Nanobody variants against an actinomycete ester cyclase

An aspartate stood out at this site on the target, an ester cyclase from Actinomycetes: a negative charge in a loop of leucine, glycine, isoleucine and proline. All structures and binding outcomes described here were computed predictions, and none was measured in an experiment.

Target sequence: MLATQIHQRQWKAVEKYDWEDMRSLYHPDYIYTDNTGTQFPETDTPVAVMRHLHTAFPDVRFSYQDFHSGKADTVSVVEVVCRGTHLGPLGDIPPTGRTVVSHACHVIEVRDRLIYRERDYFDTLSILRQIGAASGR

Starting nanobody (VHH) sequence: EVQLVESGGGLVQPGGSLTLSCAASGFTVSNADMAWYRQAPGKKRELVAGVLRNGETYYMDSVKGRFTISRDNAKNSVYLQMNSLRAEDTAVYYCAASFGPFFSKDYWGQGTLVTVSS

Predicted complex (target, then binder):
């Protein structure tokens, strides 16, 4: 299965709340790297993140740019726009009722037809600012 | 085991200053998003200020310009400098550590009481 096909299946699973299908996509040696460069090796991390996102933003919707392939379709990149209303807890931040728009660049690397590496690039402060939390000094 | 221990709370007059400390053990503070929350009697807990893993700081509007959060990696600690204190700042202040991506896992300290009173 080509990386772009696996990537599209991943996001379809997220949109459908199909966590079992999503879990089936990950390599046993999977590593997630978040927007701060921190690595998380647990294969359930991506499901936990998406469940958390749906909890914080129950109405969340995703818009995608084209899925771009690289390295003989072993790498796939998509730009995702996430839109939702902060109606549930985001970590310990109680719901604010505010609308959030977040832009992300999402990358996967495939090995043995499974997601082997995943990297996520987004701006945490933009999210905090939109919900009324962030003003840096 | 992850532990957070707050200290530095007390009684202070309006316009006064306090420094709160949060000593962390069981993890390195630069590997977590660290934040201060507060809870006044009869009110919901509210976010006050935080420092992200990458060092970026943020403040709620009610405390911006009066409070400063800082992180000391050598002492594995986070501080909240509180200046120009007001009666409405009276609360139990909690240090929190968020692990995992996108605030997905949290730990809390036991809290330290700050009372601002004439």
């Amino acid at each position: 299965m080509l990386a772009t096909q696996i990537h599209q299946r991943q996001w379809k699973a997220v949109e459908k709340y199909d966590w079992e299908d999503m879990r089936s996509l990950y390599h046993p040696d999977y590593i997630y790297t978040d927007n701060t460069g921190t690595q998380f090796p647990e294969t359930d991390t991506p499901v936990a993140v998406m469940r958390h996102l749906h909890t914080a933003f129950p109405d969340v919707r995703f818009s995608y740019q084209d899925f771009h392939s690289g390295k003989a379709d072993t790498v796939s990149v998509v730009e995702v726009v996430c839109r939702g209303t902060h109606l549930g807890p985001l970590g310990d931040i109680p719901p604010t009722g505010r609308t959030v728009v977040s832009h992300a660049c999402h990358v996967i690397e495939v090995r043995d037809r499974l997601i082997y590496r995943e990297r996520d690039y987004f701006d945490t402060l933009s999210i905090l600012r939109q919900i009324g939390a962030a003003s840096g000094r | 085991e992850v532990q957070l221990v707050e200290s530095g709370g007390g009684l202070v007059q309006p316009g006064g200053s306090l420094t709160l400390s949060c000593a962390a053990s069981g993890f390195t503070v630069s590997n977590a998003d660290m934040a201060w929350y507060r809870q006044a009697p009869g009110k919901k807990r509210e976010l006050v200020a935080g420092v992200l893993r990458n060092g970026e700081t943020y403040y709620m509007d009610s405390v911006k310009g009066r409070f400063t959060i800082s992180r000391d990696n050598a002492k594995n600690s986070v501080y909240l400098q509180m200046n120009s204190l007001r009666a409405e700042d009276t609360a139990v202040y909690y240090c929190a550590a968020s692990f995992g991506p996108f605030f997905s896992k949290d730990y809390w300290g036991q809290g330290t009481l700050v009372t601002v009173s004439s």

Numbering ran sequentially along each chain, with no antibody scheme. In the starting model, the binder's framework met target D92 and I93, its CDR2 lay against the helix carrying target T124, L125 and L128, and its CDR3 reached a largely hydrophobic surface including target F40, L90 and F122. Each candidate carried one mutation and was compared with the parent, the best design up to that point.

The first candidate changed Y to W at position 59, in CDR2, and was predicted to bind better. The tyrosine had only grazed target A133 and A134. The tryptophan lay along target A134, S135 and G136, with a backbone-to-backbone hydrogen bond to A134. Its broader ring may have helped hold the two main chains together. This candidate became the parent.

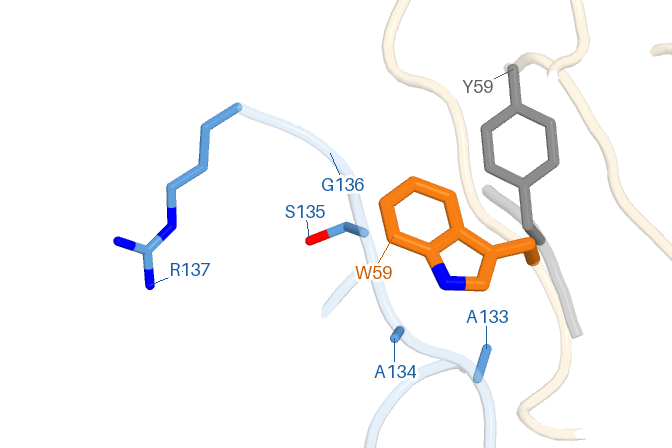
Y to W at position 59, with the old side chain gray, the new one orange and target residues A133 to R137 blue. The close-ups each come from a single predicted structure, whose polar contacts are dashed; a bond that most other predictions lack is treated as absent in the text.

Mutating F to R at position 103, in CDR3, gave a candidate predicted to bind worse. The phenylalanine had rested against target L90, I93, T124 and L128, whereas arginine merely brushed target F40 and G91. Binder P101 also lost its contacts with target Y32, F40 and V49. A charged side chain probably suited this mostly nonpolar patch poorly, and F103 stayed.

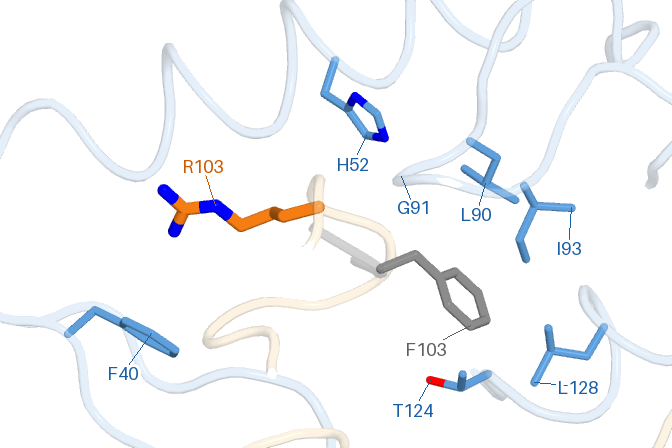
F to R at position 103, with target residues including F40, L90, G91, I93 and L128.

With F to S at position 103, the nanobody was predicted to bind far worse. No reliable pose emerged, so the new contacts were unknown. Serine was presumably too small and polar to span the target's L90 loop and L128 helix as the ring had. The parent was kept.

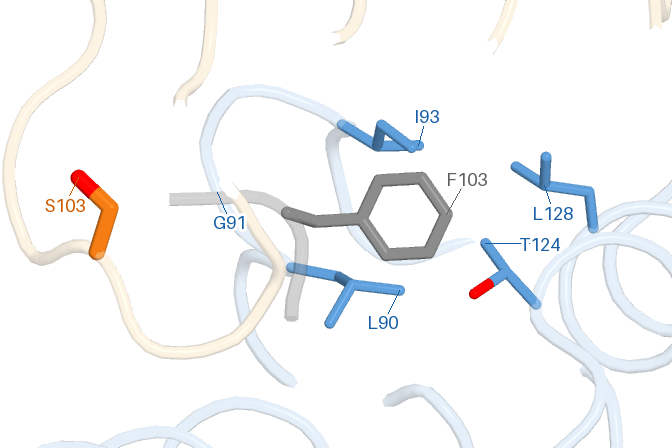
F to S at position 103, laid onto the parent's pose, with target L90, G91, I93, T124 and L128.

Next came Y to V at position 58, in CDR2, which was predicted to bind far worse. The tyrosine had contacted target L125, L128 and A133, and the valine candidate could not be placed with confidence. A short, branched side chain likely could not cover both the helix and the strand beyond it. The mutation was dropped.

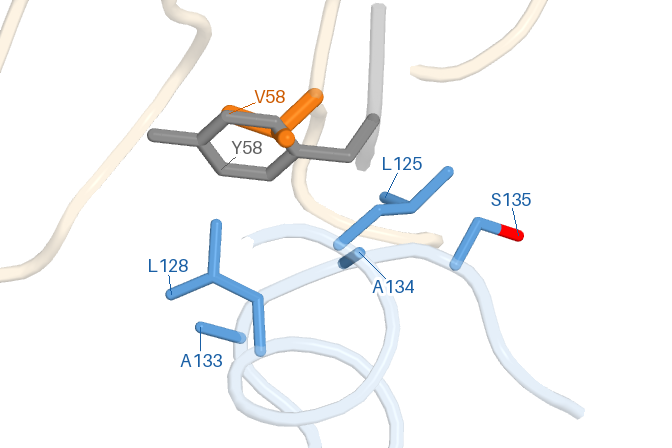
Y to V at position 58, with target L125, L128 and A133 to S135.

The candidate with F to L at position 102, in CDR3, was predicted to bind better. Phenylalanine had touched target H52, L53, L90 and F122. Leucine kept the backbone hydrogen bond to target H52 and settled against target F122 and I127, while binder S104 gained contact with that histidine. The loop may have seated differently, though the contacts alone did not explain the gain. L102 joined W59 in the parent.

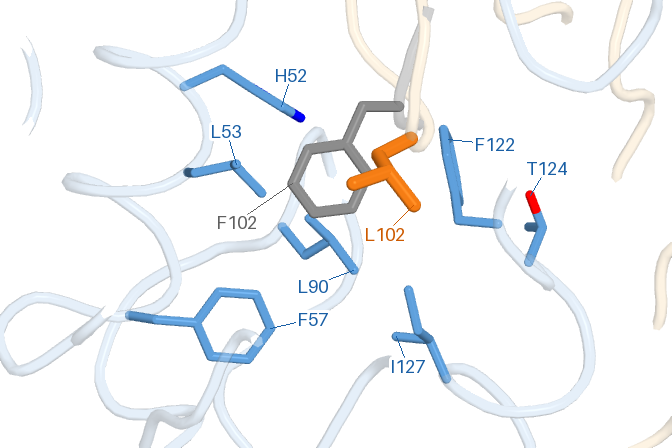
F to L at position 102, with target residues including H52, L53, L90, F122 and I127.

After a change of F to Y at position 103, the design was predicted to bind far worse. The ring stayed against target L90 but lost I93, T124 and L128. Binder L52 also parted from target L128, and binder S104 from target H52. Burying a hydroxyl without a partner is costly, which may have pushed the ring out of place. Phenylalanine was retained.

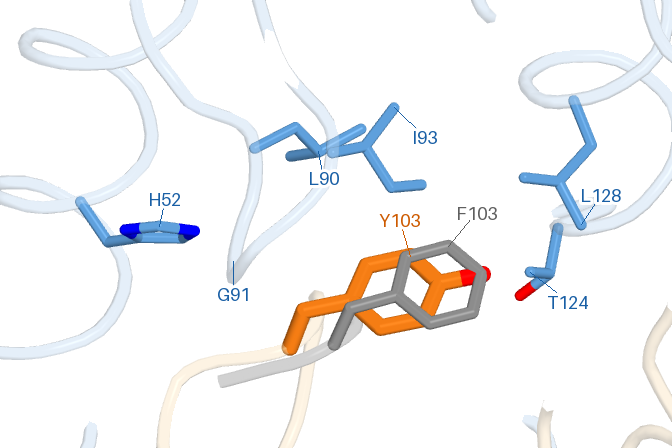
F to Y at position 103, with target H52, L90, G91, I93, T124 and L128.

Changing W to L at position 59 made predicted binding far worse. Leucine held no lasting contact with the target, giving up both the packing along target A134 to G136 and the backbone hydrogen bond. This suggested that the main-chain pairing depended on a broad side chain and that hydrophobicity alone was not enough. W59 remained.

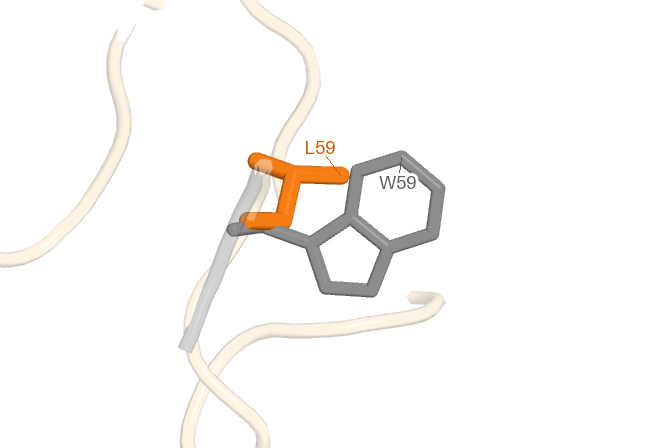
W to L at position 59, with the parent laid onto the new pose and no target residue near enough to draw.

The mutation Y to V at position 58 was then made on the parent carrying L102, and it was again predicted to bind far worse. This time a pose was available, in which valine kept target L128 but lost A133, consistent with too short a reach. Binder E56 gained a salt bridge to target R137, and binder T57 a hydrogen bond to the backbone of target G136, but these evidently did not compensate. Y58 stayed.

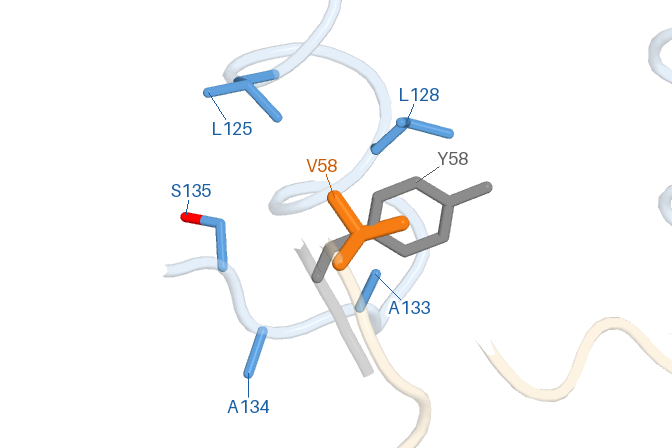
Y to V at position 58, shown beside target L125, L128, A133, A134 and S135.

A candidate carrying S to K at position 104, in CDR3, was predicted to bind worse. Serine had sat against target H52, while lysine only skimmed target G91 and D92. New backbone hydrogen bonds formed to target D92 and G132, but binder R53 lost its salt bridge to target D34, and binder L52 its contact with target L128. The longer side chain seemed to shift the wider interface, and it was not kept.

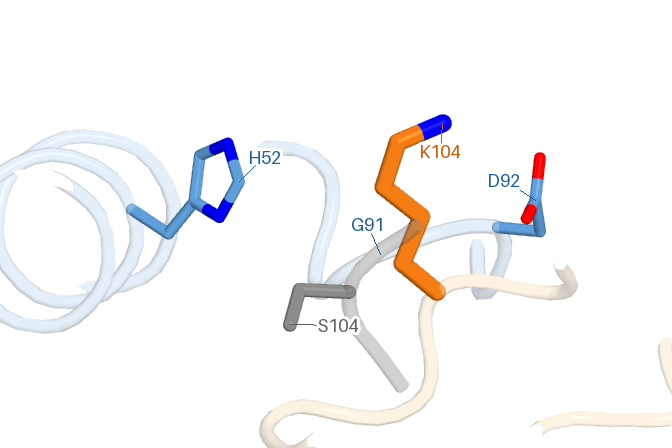
S to K at position 104, with target H52, G91 and D92.

For Y to K at position 58, predicted binding was far worse. The candidate had no trustworthy pose to compare with the tyrosine's contacts on target L128 and A133. Lysine had the length that valine lacked but was charged and flexible, so together they suggested a need for the flat ring. The parent was unchanged.

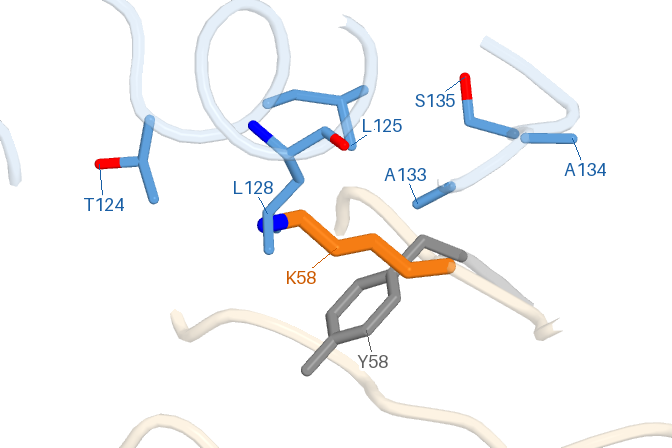
Y to K at position 58, laid onto the parent's pose, with target residues including L125, L128 and A133.

The mutation E to L at position 56, in CDR2, left predicted binding about the same. Glutamate had leaned on target L125 while lying near the like charge of target D123. Leucine removed that repulsion but scarcely reached L125, so gain and loss may have cancelled. The parent kept E56.

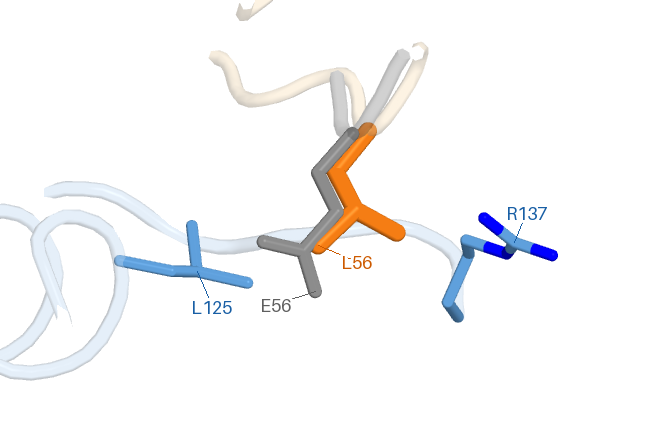
E to L at position 56, with target L125 and R137.

With L to Y at position 102, the candidate was predicted to bind about as well as the parent. Tyrosine preserved the backbone hydrogen bond to target H52 and the contacts with target F122 and I127, adding V49 and L53 to no evident benefit. Since a ring was tolerated, leucine's earlier advantage over phenylalanine was unlikely to be a simple matter of size. L102 was carried forward.

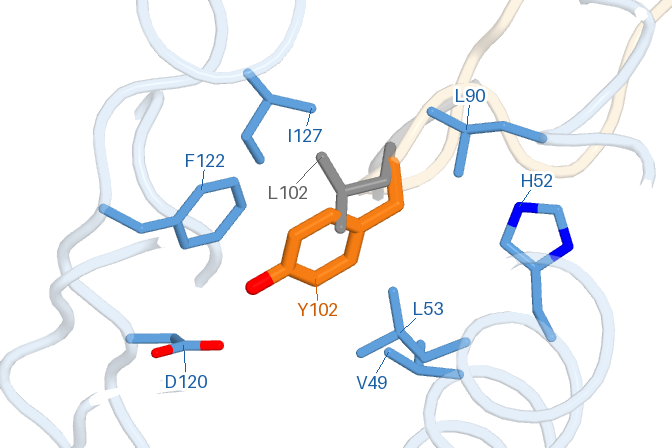
L to Y at position 102, with target residues including V49, H52, L53, F122 and I127.

Mutating D to N at position 106, in CDR3, produced a candidate predicted to bind better. The aspartate had hydrogen-bonded to the backbone of target D92, but with the two negative charges close together. Asparagine still packed against D92 and hydrogen-bonded to it, probably relieving the repulsion with little change in shape. Binder L102 meanwhile traded target F122 for L90. This candidate became the parent.

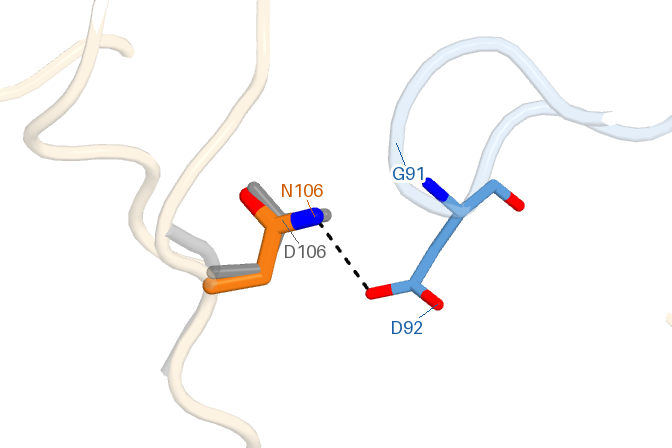
D to N at position 106, with target G91 and D92.

The candidate with L to P at position 52, in CDR2, was predicted to bind far worse. Leucine had covered T124, L125 and L128 on the target helix, where proline made no persistent contact. Binder L102 also moved from target L90 and I127 to F122. Besides removing hydrophobic packing, proline may have distorted the CDR2 backbone. The mutation was set aside.

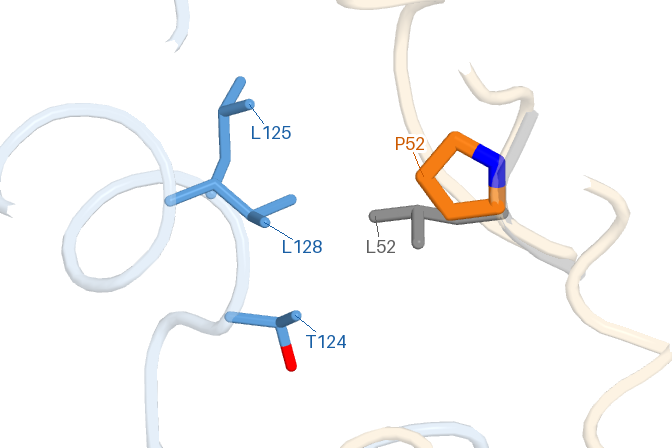
L to P at position 52, with target T124, L125 and L128.

Predicted binding was essentially unchanged by K to R at position 105, in CDR3. Arginine rested on target F40, which lysine had hardly reached, but binder P101 lost contact with target Y32. Either long, positive side chain seemed acceptable here, and K105 stayed.

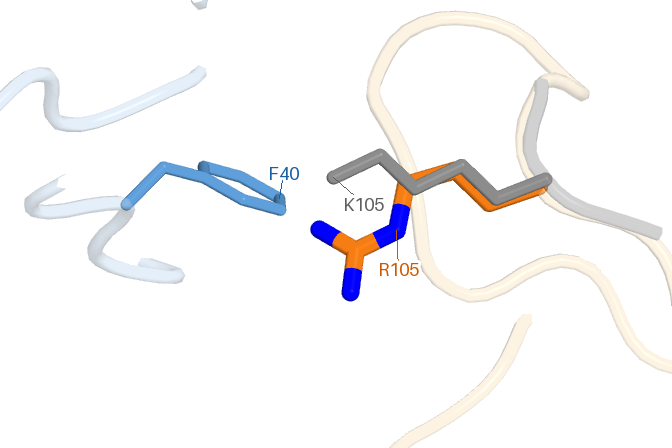
K to R at position 105, with target F40.

A change of R to M at position 53, in CDR2, gave a nanobody predicted to bind far worse. Arginine had lain against target T36 and hydrogen-bonded to target T38, and in earlier parents it had formed a salt bridge with target D34. The candidate yielded no dependable pose, but methionine plausibly failed to replace those polar interactions. R53 was retained.

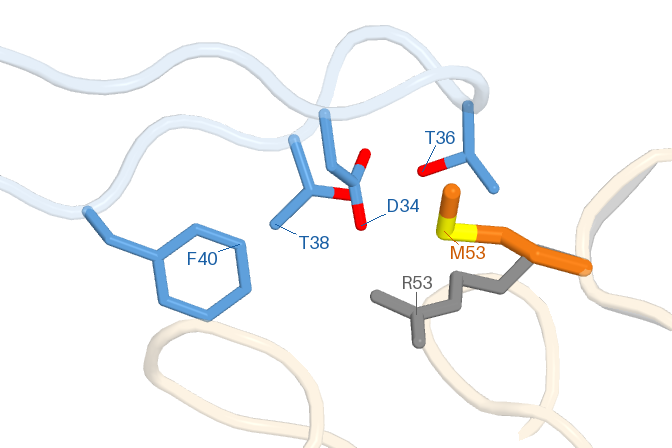
R to M at position 53, laid onto the parent's pose, with target D34, T36, T38 and F40.

The best design overall combined Y to W at position 59, F to L at position 102 and D to N at position 106. It was predicted to bind far better than the start, with a confidently modelled interface.

Final sequence: EVQLVESGGGLVQPGGSLTLSCAASGFTVSNADMAWYRQAPGKKRELVAGVLRNGETYWMDSVKGRFTISRDNAKNSVYLQMNSLRAEDTAVYYCAASFGPLFSKNYWGQGTLVTVSS

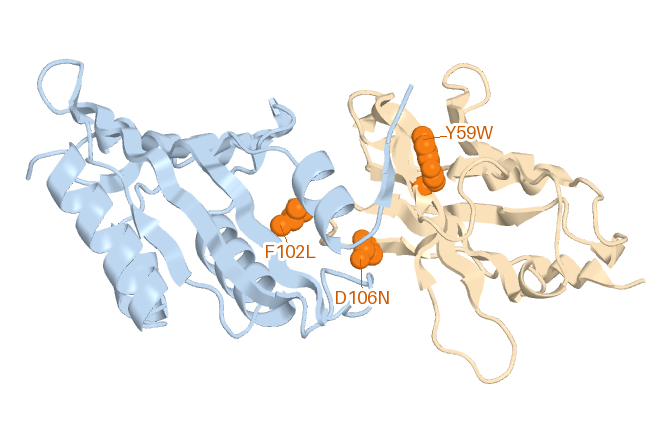
The whole final complex, with the target pale blue, the binder pale orange and the side chains that differ from the start as orange spheres.

Against this target, the predictions favored closely fitted hydrophobic side chains on the binder: F103 between the target's L90 loop and L128 helix, L52 on that helix, the ring of Y58 spanning target L128 and A133, and W59 along target A134 to G136. They also favored binder R53 by target T36 and T38, and a neutral hydrogen-bonding residue, binder N106, beside target D92. Binder position 102 did about equally well with leucine or tyrosine, and positions 56 and 105 tolerated the one alternative tried at each. The choices to avoid were arginine, serine or even tyrosine at 103, loss of the rings at 58 and 59, proline at 52, methionine at 53, lysine in place of the small S104, and a negative charge facing target D92.